User: A phenylalanine in a loop of the DUF3575 domain-containing protein sits between both helices of a 64-residue minibinder. What surrounds it?

The target is: MKKPIMLLLLLTGAVTATYAQVDSTGINSKKHEIKIGAIKGLAGGIIEGTYEYINSPYFTYGASILGNLDTNNDYPEDFSITPFARFYFTESREYGAKGFFVEGFGKFIAGREYTYTTEVYYDQNGNEYWNGYDRDEKYTAGSIGLAIGWKWVNHAGFVFEILAGGGRNFGQGTGPDASFRGDFNIGYRF

The starting binder is: MELTEEQRERLREKKNKAEESAIKAFEAFIFADDDDEDDEEEAREALEEARENMRDFVEERASL

Here is the predicted structure of the unmutated complex.
């Protein structure tokens, strides 16, 4: 593991442990969130589901699971699991875990890196033909990263959030050096 | 139950400081070059500062 990634893991762990001891008074009884990624689902046939546990108004943790159901898209992850922790900059104790947040995450990725190759062929008559191929190479990787975002929660418990960020990949194979973390998520807090 | 105006202002100042340092840390991490030790050190320092400011914010709220 590269030095910056190891340091980020240690700092994320220390931050997580510190905030796990934060006072949880004032949070309402709804501590569970389930969300789905709307942009990935609509744009590319990628399903990403997320569970988030609200430990306190400021601190949450959870995991996302992503599956790519459309072999024709160029998304580099076929399957991934993304454990994460979040800190929310909220002044409200009673209805916390909303508004601006930062997230630290890890990923475990199994995917493919796609390239498009074009070849030119000639037949017996000298006619020119074009033939294009998708080439893919499987890889696995770990990733460590950060994201920022914003979450809205209405009185009925419906959740809307947007986030964006990235991770630095490490692993075997020819996969990308970085990974993306982000979507517009829609869900429910219960 | 209600915060005084002075308490509310102090809490908002600490919240803003924590937010700003967290954004700075995010930017330093995203844009750091893996092969540049100065970029890596900047990212580490920014993360530590954000952690401290986030702690200060939460502790200020908890004291109220």
């Amino acid at each position: 593991m590269k030095k910056p990634i190891m340091l980020l893991l240690l700092l994320t762990g220390a931050v997580t442990a510190t905030y796990a001891q934060v006072d949880s008074t004032g949070i309402n009884s709804k501590k569970h969130e389930i969300k789905i990624g709307a942009i990935k689902g609509l744009a590319g046939g990628i399903i990403e589901g997320t569970y988030e546990y609200i430990n306190s108004p400021y601190f949450t943790y959870g995991a996302s699971i992503l599956g790519n159901l459309d072999t024709n898209n160029d998304y580099p992850e076929d399957f991934s699991i993304t454990p994460f922790a979040r800190f929310y900059f909220t002044e409200s104790r009673e209805y916390g875990a909303k508004g601006f947040f930062v997230e630290g995450f890890g990923k475990f990725i199994a995917g493919r890196e796609y390239t498009y190759t074009t070849e030119v062929y000639y037949d017996q008559n000298g006619n020119e033909y074009w033939n294009g191929y998708d080439r893919d190479e499987k890889y696995t990787a770990g990733s460590i990263g950060l994201a920022i975002g914003w979450k809205w929660v209405n009185h009925a418990g419906f959740v809307f959030e947007i986030l964006a960020g990235g991770g630095r990949n490490f692993g075997q194979g020819t996969g990308p050096d970085a990974s993306f973390r982000g979507d517009f998520n829609i869900g429910y807090r219960f | 139950m209600e915060l005084t105006e002075e308490q509310r202002e102090r809490l908002r100042e600490k919240k803003n400081k924590a937010e700003e340092s967290a954004i700075k840390a995010f930017e330093a991490f995203i844009f750091a070059d893996d092969d540049d030790e100065d970029d890596e050190e900047e990212a580490r320092e920014a993360l530590e500062e954000a952690r401290e400011n986030m702690r200060d914010f939460v502790e200020e709220r908890a004291s109220l």

Model: That is target F89. It belongs to an aromatic patch with Y58, F87 and F100, beside the charged loop residues E91 and R93. The site continues across strands carrying L146, I148 and R168. All structures and binding outcomes here are computed, with no experiments behind them. Each variant is compared with its parent, the best design so far.

User: The first variant has I to L at position 23 and M to L at position 54. Binder I23 touches target F100, and M54 touches target F87 and F89. Is predicted binding left intact?

Model: No, it is badly impaired. L23 adds target I148, but L54 loses F89, the binder shifts, and its K15 loses a salt bridge to target E91. Branched leucine may fit the aromatic patch less well than flexible methionine, though either mutation could be responsible.

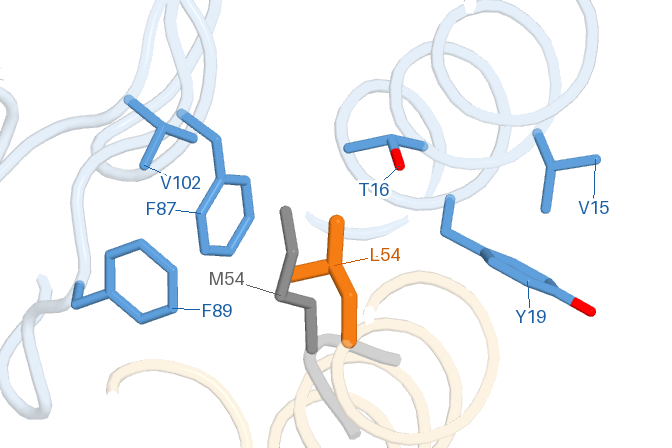
M to L at position 54 near target F87 and F89, with the old side chain gray, the new one orange and target residues blue. Throughout, dashed lines are the polar contacts of just the one model drawn; the description keeps to bonds found in a majority of the models.

User: Take R to H at position 12, F to E at 29 and L to V at 47. R12 pairs with target E91, F29 lies against target G145, L146 and R168, and L47 grazes L146. What's the predicted effect?

Model: Negative, strongly. H12 hydrogen bonds to E91, but E29 leaves the strands for target K3 as the binder moves. A charge replacing a ring on a largely nonpolar surface is the likeliest cause.

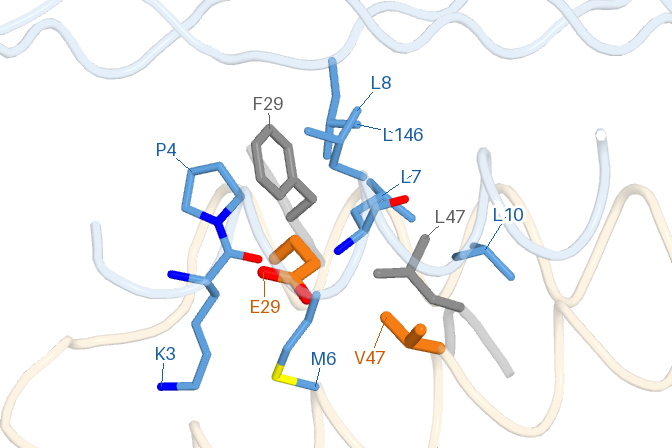
F to E at position 29 and L to V at 47, with target K3, M6 and L146.

User: Next is M to G at position 1, R to H at 12 and V to A at 58. M1 has no stable partner, R12 pairs with target E91, and V58 meets target Y58 and F87. Is the modelled effect enhancing, neutral or detrimental?

Model: Enhancing, and this becomes the parent. H12 hydrogen bonds to E91 and A58 keeps both aromatic neighbours. The binder resettles, gaining target K3, L7 and A14 while losing backbone bonds from its A32 and R61. The smaller alanine may permit that seating, but no mutation is isolated.

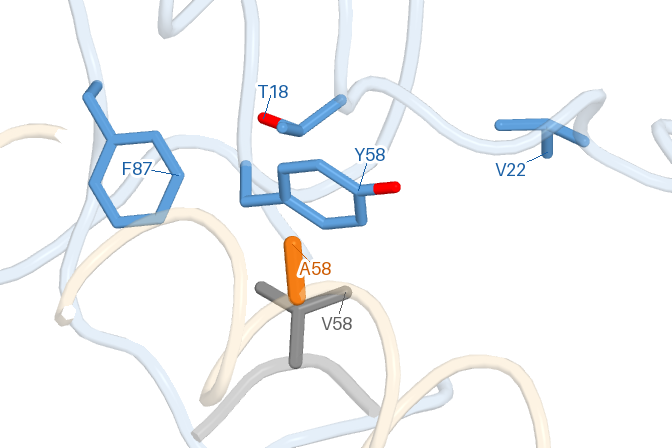
V to A at position 58, beside target Y58 and F87.

User: What about K to Y at position 15 and F to I at 26? In the first helix, K15 touches target F89 and pairs with E91, while F26 covers target L146, A147, I148 and G165. Does predicted binding survive?

Model: No, it suffers severely, and the binder cannot be placed reliably. Losing the salt bridge, the broad ring or both could explain it.

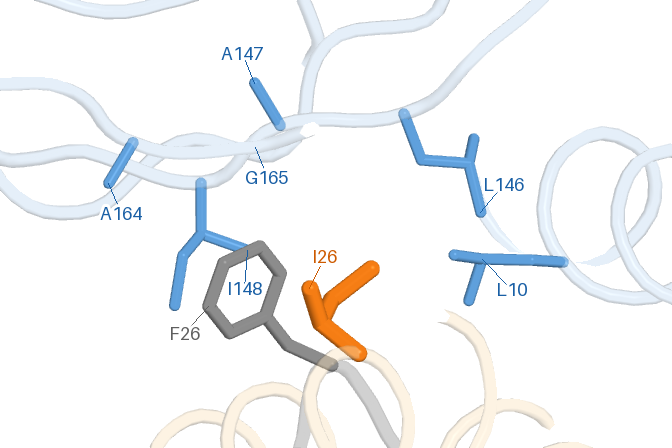
F to I at position 26, with target L146, A147, I148 and G165.

User: Consider E to Q at position 19 and R to Y at 61. E19 rests on target F89 and F100; R61 touches target Y58 and bonds to the T90 backbone. What is predicted?

Model: Positive, so both mutations carry forward. Q19 keeps the same neighbours. Y61 lies against target P57, Y58 and R93, with hydrogen bonds to the S92 backbone and, through its own backbone, to R93. Removing a positive charge near R93 may help, as may neutralizing a side chain beside aromatic rings.

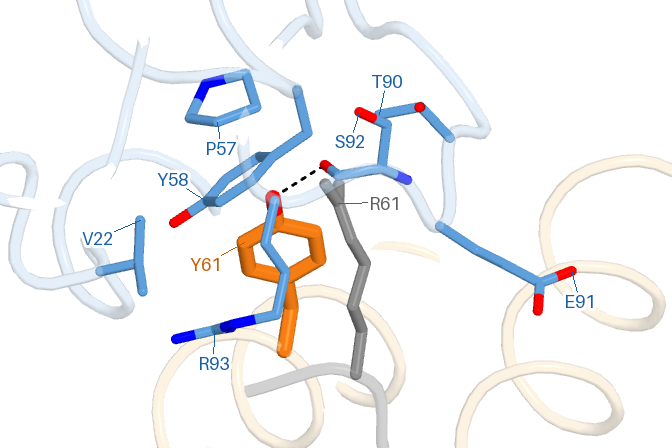
R to Y at position 61, among target P57, Y58, S92 and R93.

User: How would you classify the computed effect of D to L at position 34 and R to V at 51? D34, in the binder's loop, forms a salt bridge with target R168, and R51 touches target G13.

Model: Neutral, so the parent stays. L34 leans on R168 and V51 on target A14. New backbone hydrogen bonds from binder I30 and A32 to R168 may offset the missing salt bridge.

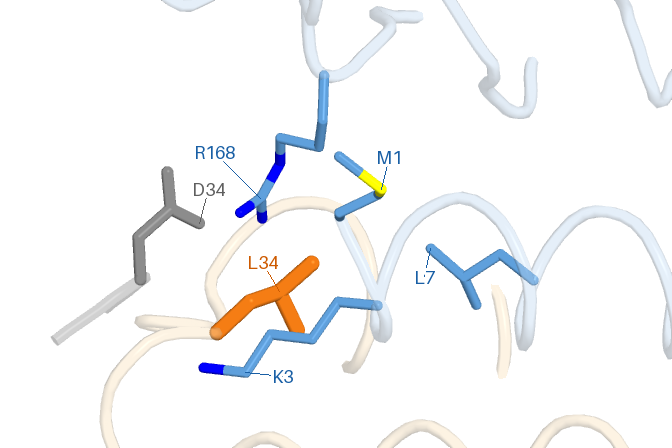
D to L at position 34, near target K3 and R168.

User: Now A to L at position 43 and L to E at 64. A43 brushes target M6, and the backbone of L64 bonds to target R93. Is binding expected to hold?

Model: Yes, essentially untouched, and neither mutation is kept. L43 only skims target R168, and E64 skims R93. Both positions appear peripheral.

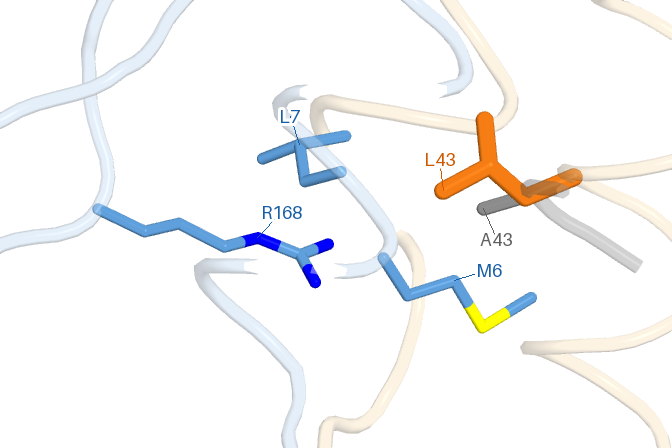
A to L at position 43, with target M6, L7 and R168.

User: Another variant has Q to A at position 19, F to E at 29 and L to E at 64. Their respective target partners are F89 and F100; G145, L146 and R168; and R93. What's the predicted effect?

Model: Negative, by a wide margin. A19 keeps its partners, but E29 retains only L146, and E64 loses its bond to R93. Since E64 is tolerated elsewhere and both E29 variants fare badly, suspicion falls on removing the ring at 29.

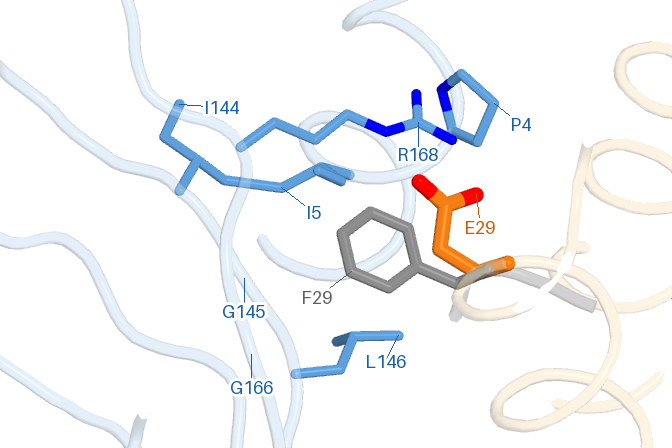
F to E at position 29, with target G145, L146 and R168.

User: Classify the predicted effect of F to I at position 26 and Y to D at 61. F26 spans target L146 to I148 and G165, while Y61 engages target P57, Y58, S92 and R93.

Model: Detrimental. I26 reaches only target V102 and L146. D61 hydrogen bonds to Y58 and S92 but gives up P57 and R93. The smaller side chains probably cover these surfaces less well, though their shares cannot be separated.

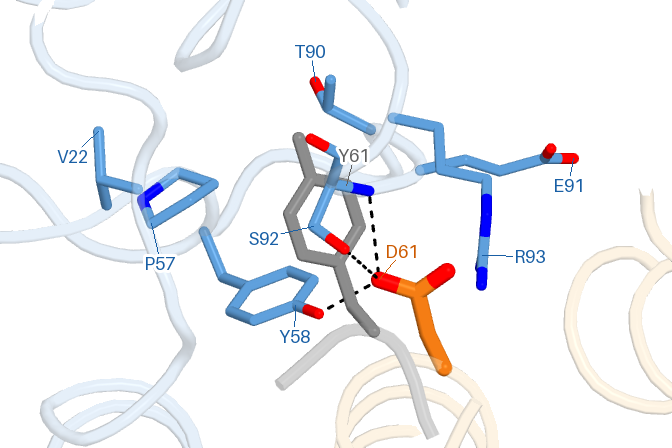
Y to D at position 61, with target Y58, E91, S92 and R93.

User: Does R to Y at position 51 with L to I at 64 leave modelled binding intact? R51 sits against target G13, and L64 bonds to target R93.

Model: Yes, it is about the same, and the parent stands. Y51 adds target L9 without evident benefit. I64 keeps the R93 bond, which uses the binder's backbone and so plausibly doesn't require leucine.

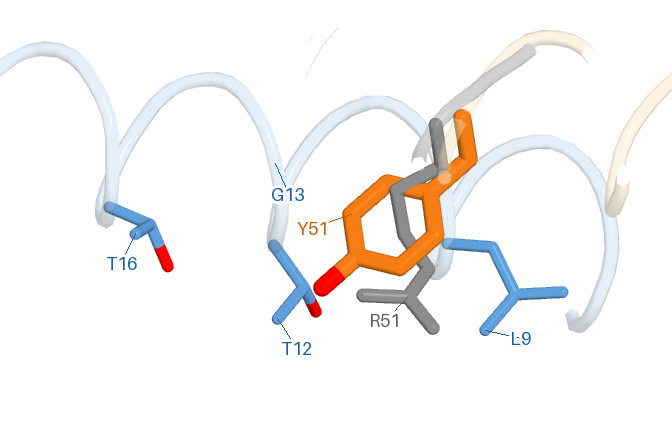
R to Y at position 51, near target L9 and G13.

User: Try K to N at position 15 and L to M at 64. K15 contacts target F89 and E91, and L64 bonds to target R93. What's the prediction?

Model: Negative, heavily, with no dependable binding arrangement. Position 64 tolerates some substitutions, which points toward position 15: asparagine lacks both lysine's reach and its charge.

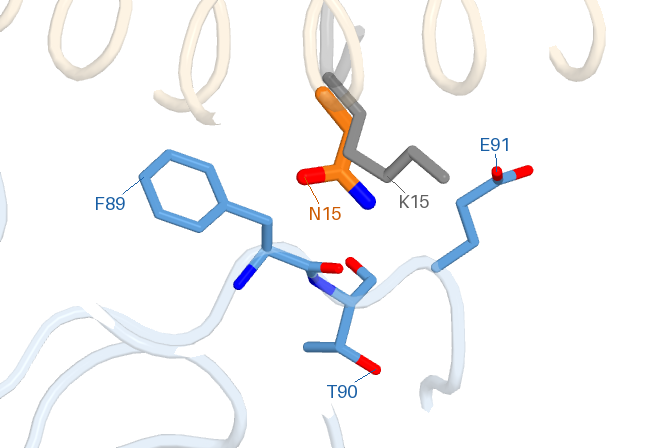
K to N at position 15, overlaid on the parent's pose beside target F89, T90 and E91.

User: And K to I at position 15 with L to Y at 47? K15 lies along target F89 and pairs with E91; L47 lightly touches target M6 and L146. Which class is predicted?

Model: Detrimental, greatly so, and the binder's placement is uncertain. Isoleucine offers nonpolar surface but cannot pair with E91. That suggests the charge matters, although the bulkier Y47 may contribute.

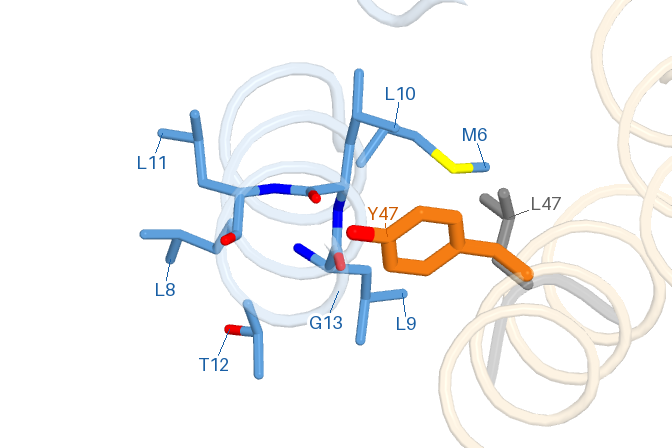
L to Y at position 47, overlaid on the parent's pose near target M6, L9 and L10.

User: Take H to I at position 12 and Y to L at 61. H12 hydrogen bonds to target E91, and Y61 meets target P57, Y58, S92 and R93. Is predicted binding preserved?

Model: No, it falls sharply, and no trustworthy complex emerges. Neither new side chain can hydrogen bond, which may cost the binder its hold on the target's polar loop.

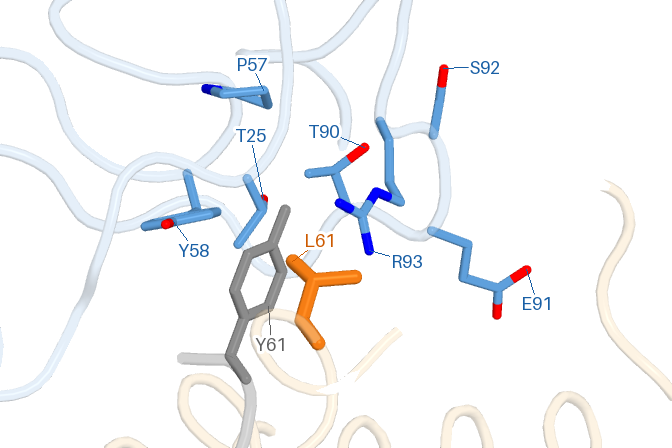
Y to L at position 61, with target P57, Y58, S92 and R93.

User: What's the computed effect of H to R at position 12 and A to V at 58? H12 bonds to target E91, and A58 touches target Y58 and F87.

Model: Negative. R12 forms a salt bridge with E91 and V58 keeps both neighbours, but binder M54 loses target F89 and binder R51 loses target G13. Valine may push the second helix outward. These reversions support keeping H12 and A58 together, without showing which matters.

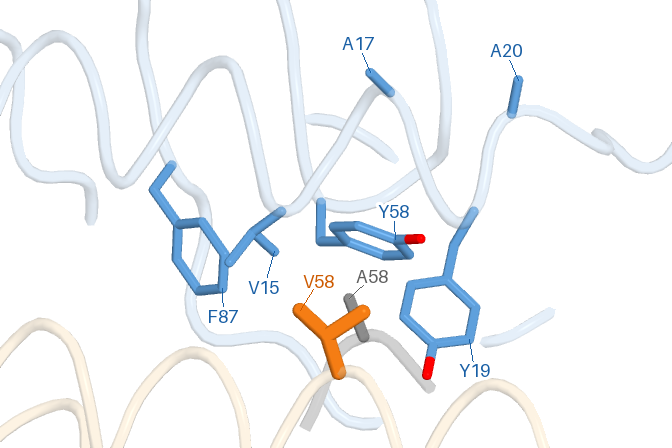
A to V at position 58, beside target Y58 and F87.

User: Classify the modelled effect of Q to V at position 19 and Y to F at 61. Q19 rests on target F89 and F100; Y61 contacts target P57, Y58 and R93 and bonds to the S92 backbone.

Model: Severely detrimental, with no reliable structure to inspect. Phenylalanine lacks tyrosine's hydroxyl, so a lost hydrogen bond is plausible. However, valine is also a poorer helix former than glutamine.

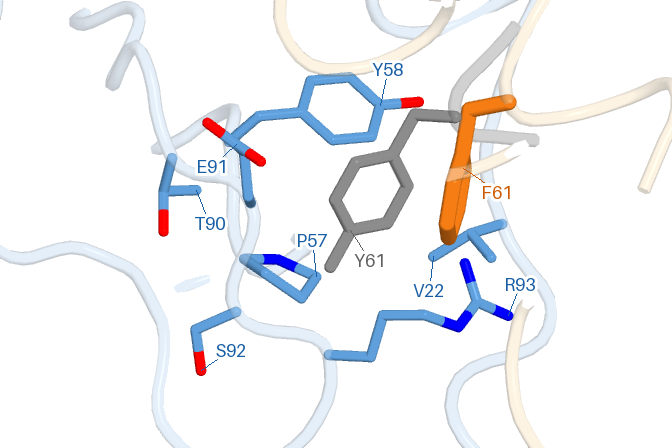
Y to F at position 61, overlaid on the parent's pose near target Y58, S92 and R93.

User: Now F to Y at position 57 and L to F at 64. F57 touches target F87, and L64 bonds to target R93. Is binding predicted to stay intact?

Model: No, it is impaired. Y57 adds target Y58 and a hydrogen bond to the T90 backbone, while F64 loses the R93 bond and binder L11 leaves target E91. These mixed changes don't clearly explain the decline.

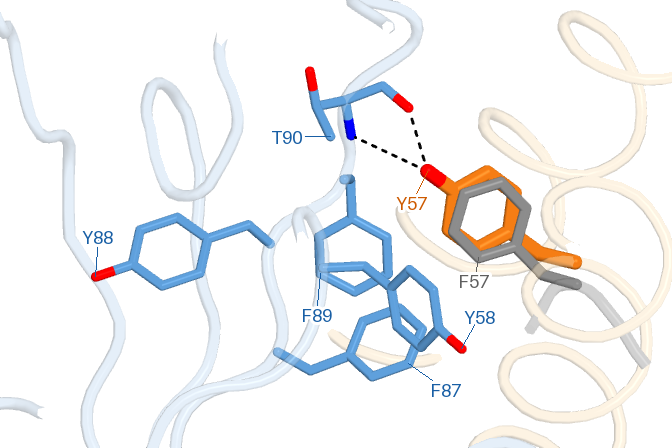
F to Y at position 57, with target Y58, F87 and T90.

User: Consider F to M at position 26, M to W at 54 and E to R at 59. F26 covers target L146 to I148 and G165, M54 touches target F87 and F89, and E59 has no consistent partner. The prediction?

Model: Negative, and very much so. M26 meets target V102, L146 and I148, W54 adds target T18 and Y58, and R59 grazes target Q21. Meanwhile binder F29 leaves the strands for target K3. Tryptophan's bulk or the missing ring at 26 may dislodge it.

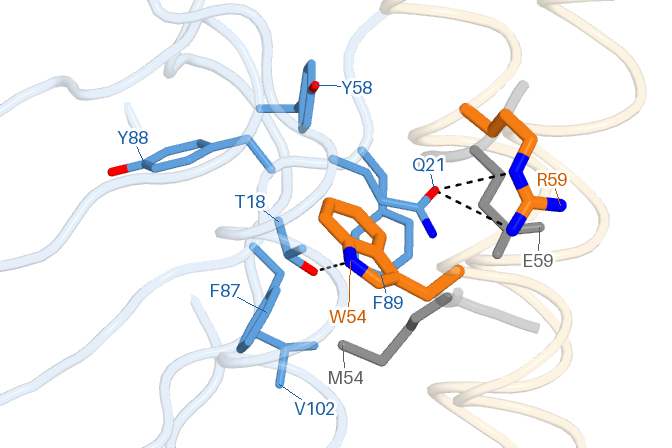
M to W at position 54 and E to R at 59, with target T18, Q21, F87 and F89.

User: What about D to P at position 34 and A to D at 62? D34 pairs with target R168, and A62 brushes target Q21. Is the predicted effect enhancing, neutral or detrimental?

Model: Enhancing, and both are kept. D62 rests against target Y58 and hydrogen bonds to it. P34 only grazes target K3 and R168, which form salt bridges with binder D35 and E40 respectively. The new hydrogen bond, a stiffer loop or both may account for the gain.

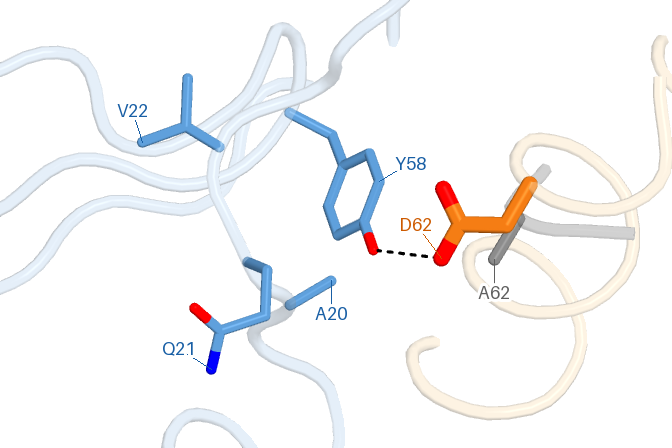
A to D at position 62, near target Q21 and Y58.

User: Which design is best overall?

Model: That variant, which has a confidently modelled interface and far better predicted binding than the start. It carries G1, H12, Q19, P34, A58, Y61 and D62.

Its sequence is: GELTEEQRERLHEKKNKAQESAIKAFEAFIFADPDDEDDEEEAREALEEARENMRDFAEEYDSL

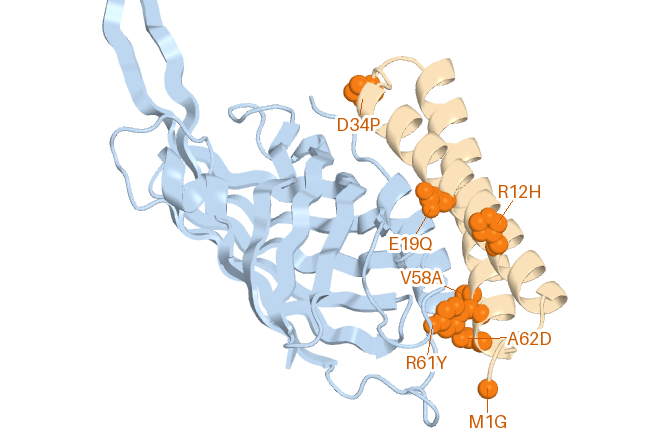
The final complex, with the target pale blue, the binder pale orange and side chains that differ from the start as orange spheres.

User: What does this target want from a binder?

Model: The predictions favor phenylalanines at binder positions 26 and 29, covering the strands around target L146, and lysine at 15, lying along target F89 and pairing with E91. Against the target's aromatic patch they favor the binder's nonpolar A18, A22, I23, M54 and F57, with neutral Q19 and small A58. At the polar edge they favor hydrogen bonding side chains: histidine at 12 for target E91, tyrosine at 61 for the target S92 backbone, and aspartate at 62 for target Y58. Because the mutations come in groups, these individual preferences remain inferences.

Binder positions 34, 43, 51 and 64 appear more flexible in what they accept. The predictions argue against removing the charge at 15, putting an acid at 29, replacing F26 or Y61, or swapping M54 for a branched or bulky residue. They also give little reason to chase new contacts at the expense of those on the strands and around target F89.